Designing a minibinder against a DUF4186 protein

The target is a bacterial DUF4186 domain-containing protein.

Target sequence: MNALDPLFSRLSRSPFRTRFRLGAKERQYCWDKGAQVIDQHAAEFIAKRLAPAFPRNDGKQTPMRGHPVFIAQHATATCCRGCLAKWHNIPQGEPLSEEQQQYVVAVIHHWLVIQMNQP

Starting binder: DSELAKEINSLIKEARSAVKNGASAETVRRLLRRLERLGSRSKKYRSIVEREVEWIEAMLNARDRQ

Structure prediction before any mutation:
């Protein structure tokens, strides 16, 4: 049993979150790049765009398309600090700790693996 | 810079290449089991290896369903 199973069960019941899917181009990108590159990209995006206590343009800083990580962030509610507070019990108002950033990357990674396992 | 880290990275590259080059599922899963064994020797590398194994298994499953 994966420690993230309860979160993903809750996400599966959200009509909004379940609409996000990887398209053919994003799946090919994941295939081409591999986990180390994708997780490194996720870590960089999270550290720069999400981790600050008061991110610039919070609520709009995560693109809706493009890199598979951006799609994963919307699907897993790791796209803004309000979403992190609501879905992940990570309060607003403080910078994300290293451990919290690693948690967010792990959530993103797990969603991408689920998507890649689909035919 | 440990020798364990180098061995893990080398095996990751080998397993990814095996999937991409059409190696049998048996061959790929044997590489993944070796990778899991190496990762279990270190708390530092365990999560990295677990993530890589999940990813490479997903690649294999997607390949074999096409």
């Amino acid at each position: 049993m994966n420690a993230l199973d309860p979160l993903f069960s809750r996400l599966s019941r959200s009509p909004f979150r379940t609409r996000f899917r990887l398209g053919a181009k994003e799946r090919q990108y994941c295939w081409d790049k591999g986990a180390q590159v994708i997780d490194q990209h996720a870590a960089e995006f999270i550290a720069k765009r999400l981790a600050p206590a008061f991110p610039r343009n919070d609520g709009k800083q995560t693109p809706m398309r493009g890199h598979p990580v951006f799609i994963a962030q919307h699907a897993t509610a790791t796209c803004c600090r309000g979403c992190l507070a609501k879905w992940h019990n990570i309060p607003q108002g403080e910078p994300l700790s290293e451990e919290q950033q690693q948690y967010v990357v792990a959530v993103i990674h797990h969603w991408l693996v689920i998507q890649m396992n689909q035919p | 810079d440990s020798e364990l880290a180098k061995e893990i990275n080398s095996l990751i590259k080998e397993a990814r290449s095996a999937v991409k080059n059409g190696a049998s599922a048996e061959t790929v899963r044997r590489l993944l089991r070796r990778l899991e064994r190496l990762g279990s020797r270190s708390k530092k590398y365990r999560s990295i290896v677990e993530r890589e194994v999940e990813w490479i298994e997903a690649m294999l499953n997607a390949r074999d369903r096409q």

All structures and binding outcomes here are computed predictions, not measurements.

What happens if we swap the binder's Arg51, in helix 3, to Ser?

Result: The variant comes out far behind in the prediction. Arg51 forms a salt bridge with target Asp39 and meets target His109 through packing and a backbone hydrogen bond. With serine, no reliable binding mode emerges, leaving the cause uncertain. The starting sequence remains the working design.

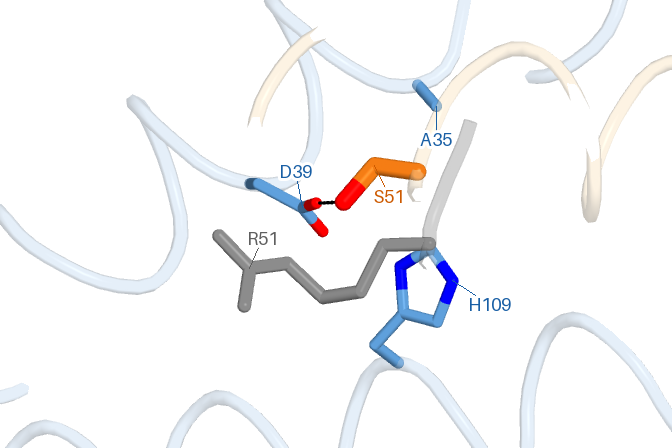
Arg51 to Ser, with the old side chain gray, the new one orange, and target Ala35, Asp39 and His109 blue. Throughout, dashed lines are the polar contacts of just the one model drawn; the text counts only contacts that most of the models share.

What about Trp55 to Phe, a turn further along?

Result: It comes out ahead in the prediction and becomes the working design. Phenylalanine gives up a hydrogen bond to the target's Cys30 backbone but still nestles against Cys30, Gly34, Ala35, Ile38, His109 and Met116, trading Leu112 for Val113. Binder Ile48 now reaches target Gln36, while binder Arg51 loses its backbone hydrogen bond. The smaller ring may fit this largely nonpolar patch more comfortably.

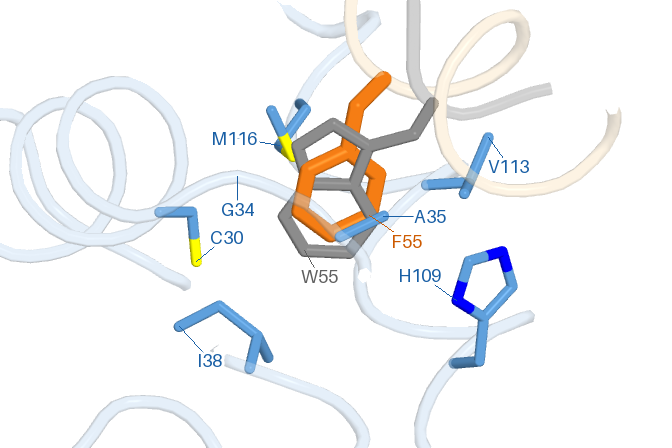
Trp55 to Phe among target Cys30, Ile38, His109, Val113 and Met116.

How does Lys20 to His, in helix 1, fare?

Result: The prediction is about level, so lysine stays. It only grazes target Trp31 and Asp32, and histidine finds no lasting contact, so there seems little to lose.

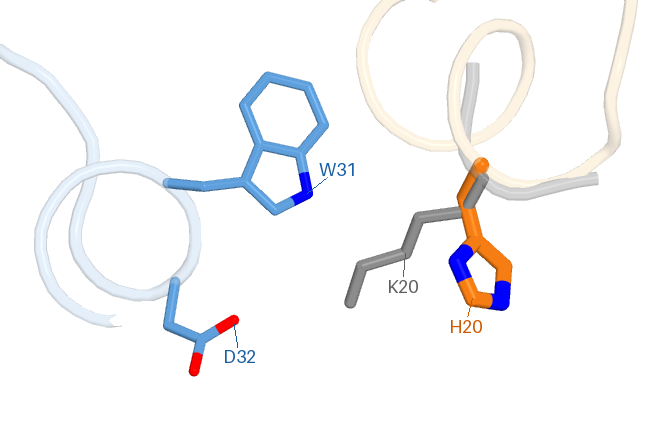
Lys20 to His beside target Trp31 and Asp32.

And Ile56 to Phe, in helix 3?

Result: This variant roughly ties and is set aside. Isoleucine brushes target Trp31, whereas the larger ring has no consistent partner. Binder Arg16 also loses its hydrogen bonds to the target backbone at Trp31 and Asp32, without evident cost.

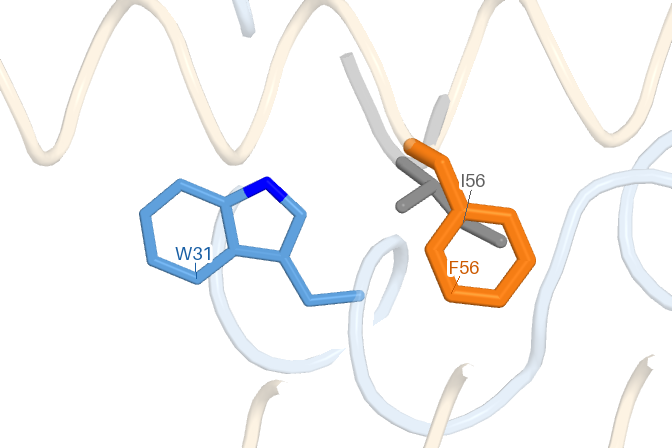
Ile56 to Phe near target Trp31.

Suppose we combine Val19 to Ile in helix 1 with Phe55 to Leu and Ala58 to Glu in helix 3?

Result: The prediction puts this far behind, with no dependable complex. In the working design, Val19 rests on target Trp31, Phe55 fills the nonpolar patch, and Ala58 lies against target Met116 and Asn117. Losing the ring or crowding in a charge could hurt, but these effects are not separated.

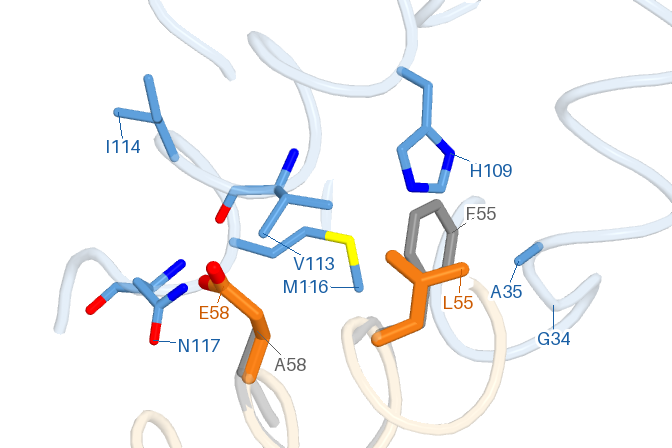
Phe55 to Leu and Ala58 to Glu, overlaid on the earlier pose near target His109, Met116 and Asn117.

What does Val19 to Ile do alone?

Result: It comes out about even, and valine stays. Steady contact with target Trp31 disappears with little consequence, suggesting that the preceding setback involves the swaps at 55 or 58.

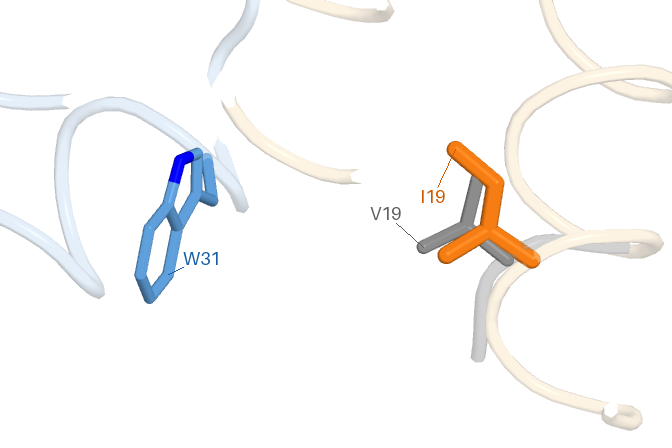
Val19 to Ile beside target Trp31.

What if Lys20 goes to Glu?

Result: Glutamate comes out ahead in the prediction and joins the working design. Where lysine skimmed the surface, it lies against target Trp31 and hydrogen-bonds to it, plausibly because a carboxylate can accept a bond from the indole NH. Binder Ile56 also settles against that tryptophan, while binder Arg16 releases the backbone of target Asp32.

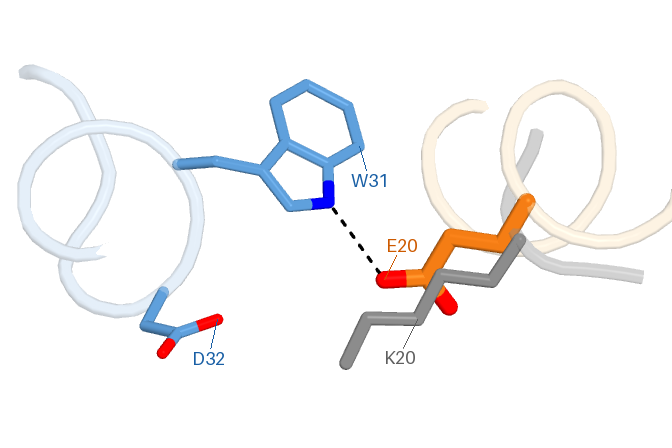
Lys20 to Glu with target Trp31 and Asp32.

How about Arg16 to Thr, also in helix 1?

Result: This variant falls far behind in the prediction and cannot be placed with confidence. Arginine both leans on target Trp31 and hydrogen-bonds to its backbone. Short, branched threonine probably lacks the reach for that.

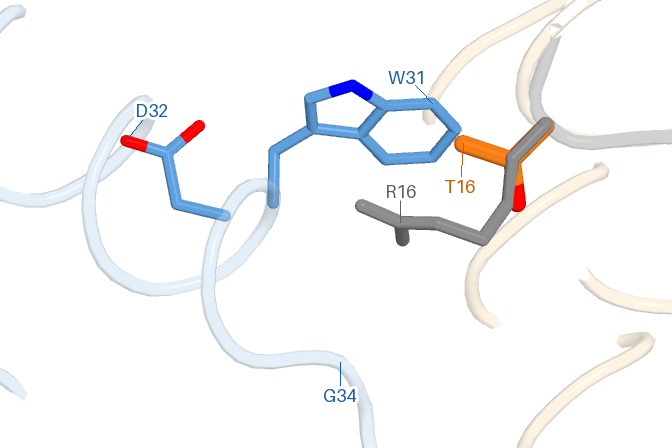
Arg16 to Thr, overlaid on the earlier pose near target Trp31, Asp32 and Gly34.

What follows from Asn9 to Glu and Arg16 to Lys in helix 1, plus Met59 to Gly in helix 3?

Result: Together they come out ahead in the prediction, and all are carried forward. Position 9 loses its faint touch on target Gln36. Lysine, long and positive like arginine, preserves the packing and backbone bond at target Trp31. Glycine surrenders most of methionine's contact with target Trp31 and Met116. Binder Ala58 gains target Val113, while binder Ile56 loosens from target Trp31. Removing bulk might let helix 3 settle differently, but no single swap can take the credit.

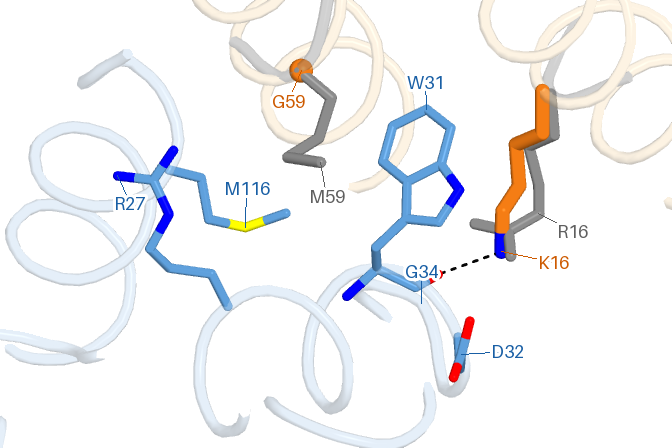
Arg16 to Lys and Met59 to Gly around target Arg27, Trp31 and Met116.

Where do Glu54 to Leu, Phe55 to Ile and Asn61 to Ser, all in helix 3, take us?

Result: They land far behind in the prediction. Leucine still touches target Val113 but loses glutamate's hydrogen bond to target His109. Isoleucine covers only Ala35, His109 and Val113 of the target's patch, and serine loses the hydrogen bond to target Asn117. Binder Ala58 and Arg65 also slip off target Val113 and Pro119, respectively. This general thinning probably explains the drop.

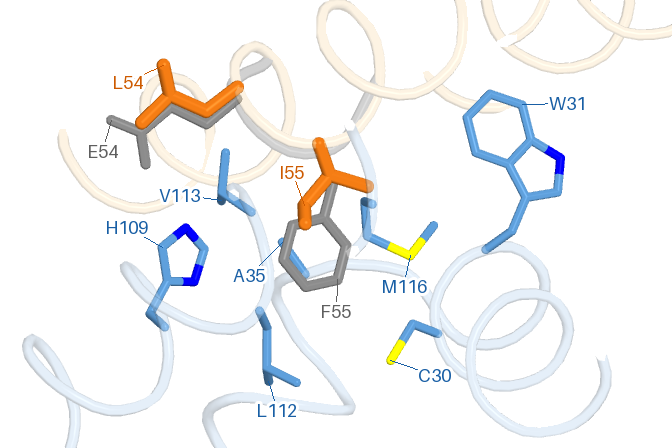
Phe55 to Ile and Glu54 to Leu with target Ala35, His109 and Val113.

What of Arg51 to Tyr, Phe55 to Ile and Gly59 to Trp, along the same helix?

Result: The variant trails far behind, with no convincing predicted fit. It removes the charge that pairs with target Asp39, takes the ring out of the nonpolar patch, and adds bulk near target Trp31 and Met116. Any of these could contribute.

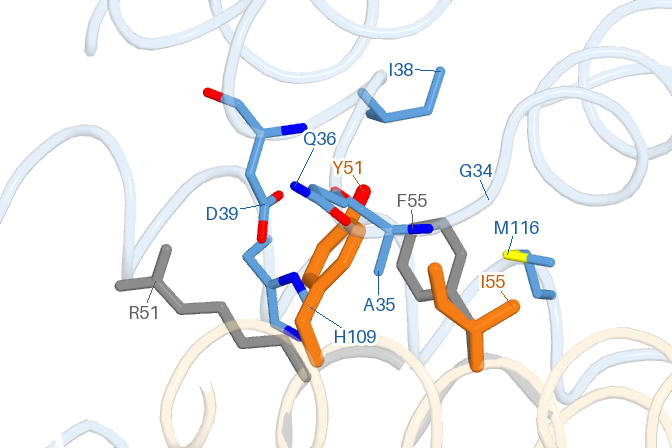
Phe55 to Ile and Arg51 to Tyr, overlaid on the earlier pose near target Ile38, Asp39 and His109.

How does helix 3 respond to Ile48 to Thr, Glu52 to Asp and Ile56 to Pro?

Result: This set comes out far behind in the prediction, its placement unresolved. Before the swaps, Ile48 contacts target Gln36, Glu52 hydrogen-bonds to the target backbone at Ala35 and Gln36, and Ile56 grazes target Trp31. Threonine is more polar, aspartate shorter, and proline tends to break helices, so the blame cannot be assigned.

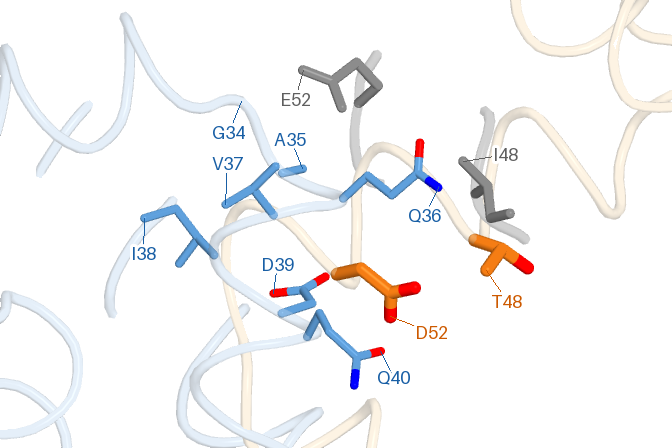
Glu52 to Asp and Ile48 to Thr, overlaid on the earlier pose near target Gly34, Ala35 and Gln36.

And Glu52 to Ile by itself?

Result: The prediction leaves it far behind, without a trustworthy arrangement. Glutamate lies over target Gly34 and Ala35 and bonds to the backbone of Ala35 and Gln36. Backbone NH groups at the start of a helix welcome a carboxylate, and isoleucine probably leaves them unsatisfied.

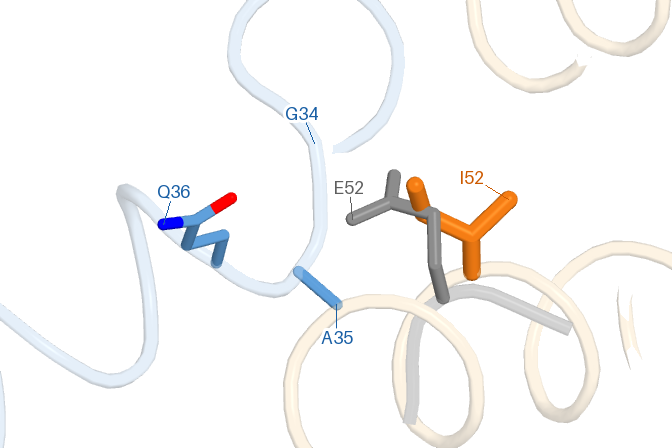
Glu52 to Ile, overlaid on the earlier pose near target Gly34, Ala35 and Gln36.

What would you expect from Arg51 to Ala?

Result: It comes out about level in the prediction, and arginine stays. Alanine loses the salt bridge and only brushes target Ala35, Asp39 and His109, so the bridge appears dispensable here. The contacts do not explain why serine fared so differently. Alanine favors helices more, but the surrounding binder has also changed.

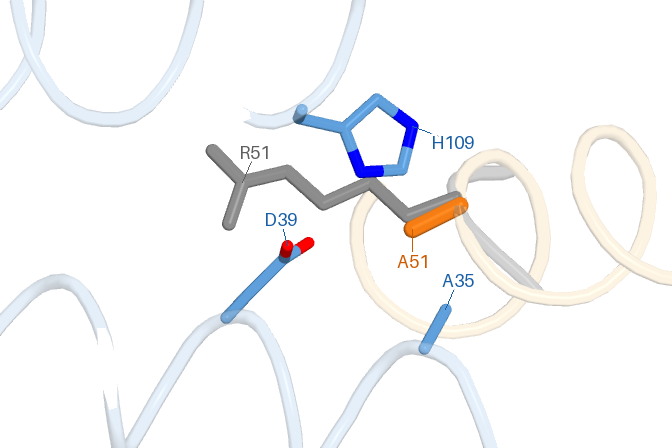
Arg51 to Ala beside target Ala35, Asp39 and His109.

What happens with Arg65 to Ala, near the end of helix 3?

Result: The prediction hardly moves, and the swap is not kept. Alanine retains contact with target Pro119 but loses the hydrogen bond to target Asn117's backbone. Binder Ala58 and Ala62 also let go of target Val113 and Asn117, respectively.

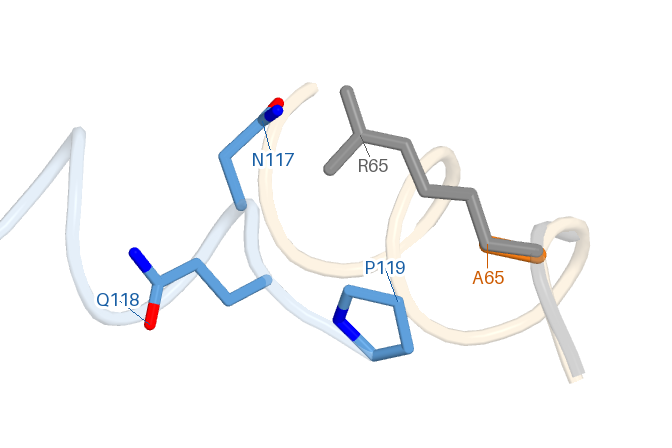
Arg65 to Ala with target Asn117, Gln118 and Pro119.

And Arg65 to Leu?

Result: Another near tie leaves arginine in place. Leucine keeps and loses the same contacts as alanine, suggesting that neither the charge nor the hydrogen bond contributes much at this edge.

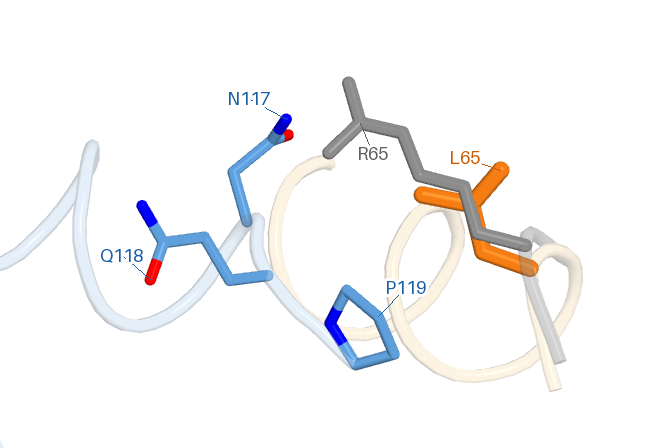
Arg65 to Leu with target Asn117, Gln118 and Pro119.

How does Asn61 to Leu, a turn earlier, compare?

Result: It is neither ahead nor behind, so asparagine remains. Packing replaces the hydrogen bond to target Asn117, while binder Arg65 gains a hydrogen bond to that residue and leaves target Pro119. These exchanges may cancel out.

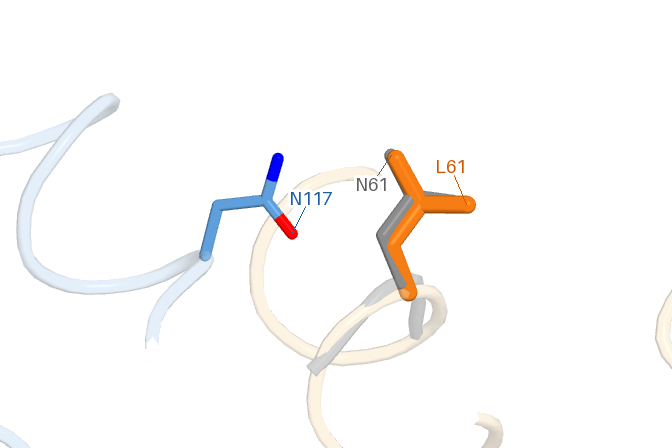
Asn61 to Leu beside target Asn117.

What do Arg51 to Trp, Glu52 to Ile and Arg65 to Asp do together?

Result: They come out far behind in the prediction, with no credible complex. The swaps remove the polar partners of target Asp39 and of the target backbone at Ala35, Gln36 and Asn117. Glu52 to Ile was very costly alone and may be enough to explain this.

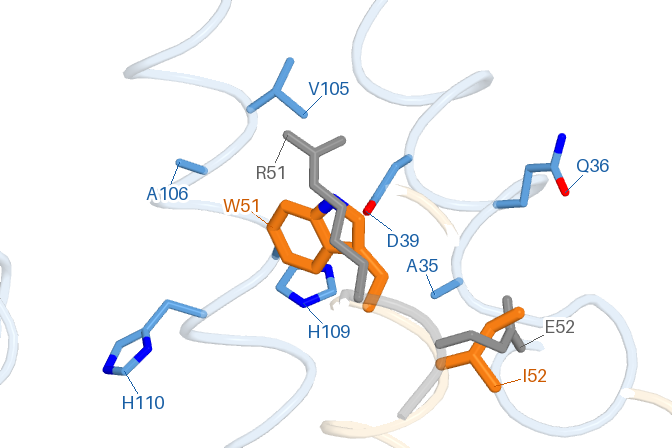
Arg51 to Trp and Glu52 to Ile, overlaid on the earlier pose near target Gln36, Asp39 and His109.

The best design overall carries Trp55 to Phe, Lys20 to Glu, and the joint swaps Asn9 to Glu, Arg16 to Lys and Met59 to Gly. It comes out far ahead of the start in the prediction, with a confidently modelled interface.

Final binder: DSELAKEIESLIKEAKSAVENGASAETVRRLLRRLERLGSRSKKYRSIVEREVEFIEAGLNARDRQ

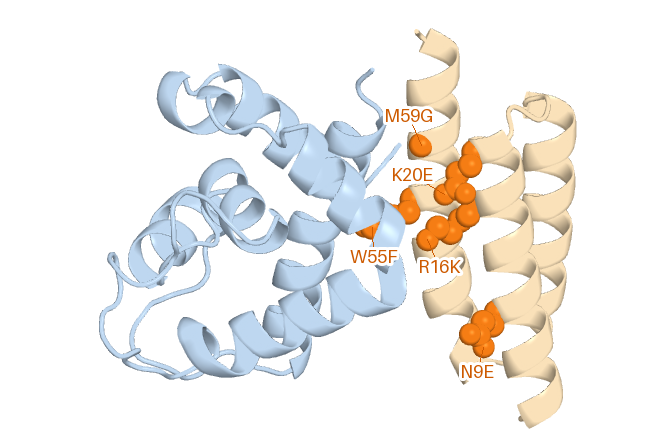
The final complex, with the target pale blue, the binder pale orange, and side chains that differ from the start as orange spheres.

So what does this target want? The predictions favor phenylalanine at binder position 55, against the target patch around Ile38, His109 and Met116, and glutamate at 52, facing the target backbone at Ala35 and Gln36. Around target Trp31, they favor glutamate at binder position 20 and a long hydrogen-bond donor, lysine or arginine, at 16. Glycine is accommodated at 59, though it is never tested alone.

Binder positions 19, 56, 61 and 65 tolerate the single swaps tried, and 51 accepts alanine in the final design, although serine fares badly in the starting one. The predictions argue against threonine at 16 and isoleucine at 52. With less certainty, because the evidence comes from combined swaps, they also discourage aliphatic side chains at 55, a charge at 58 and proline within helix 3.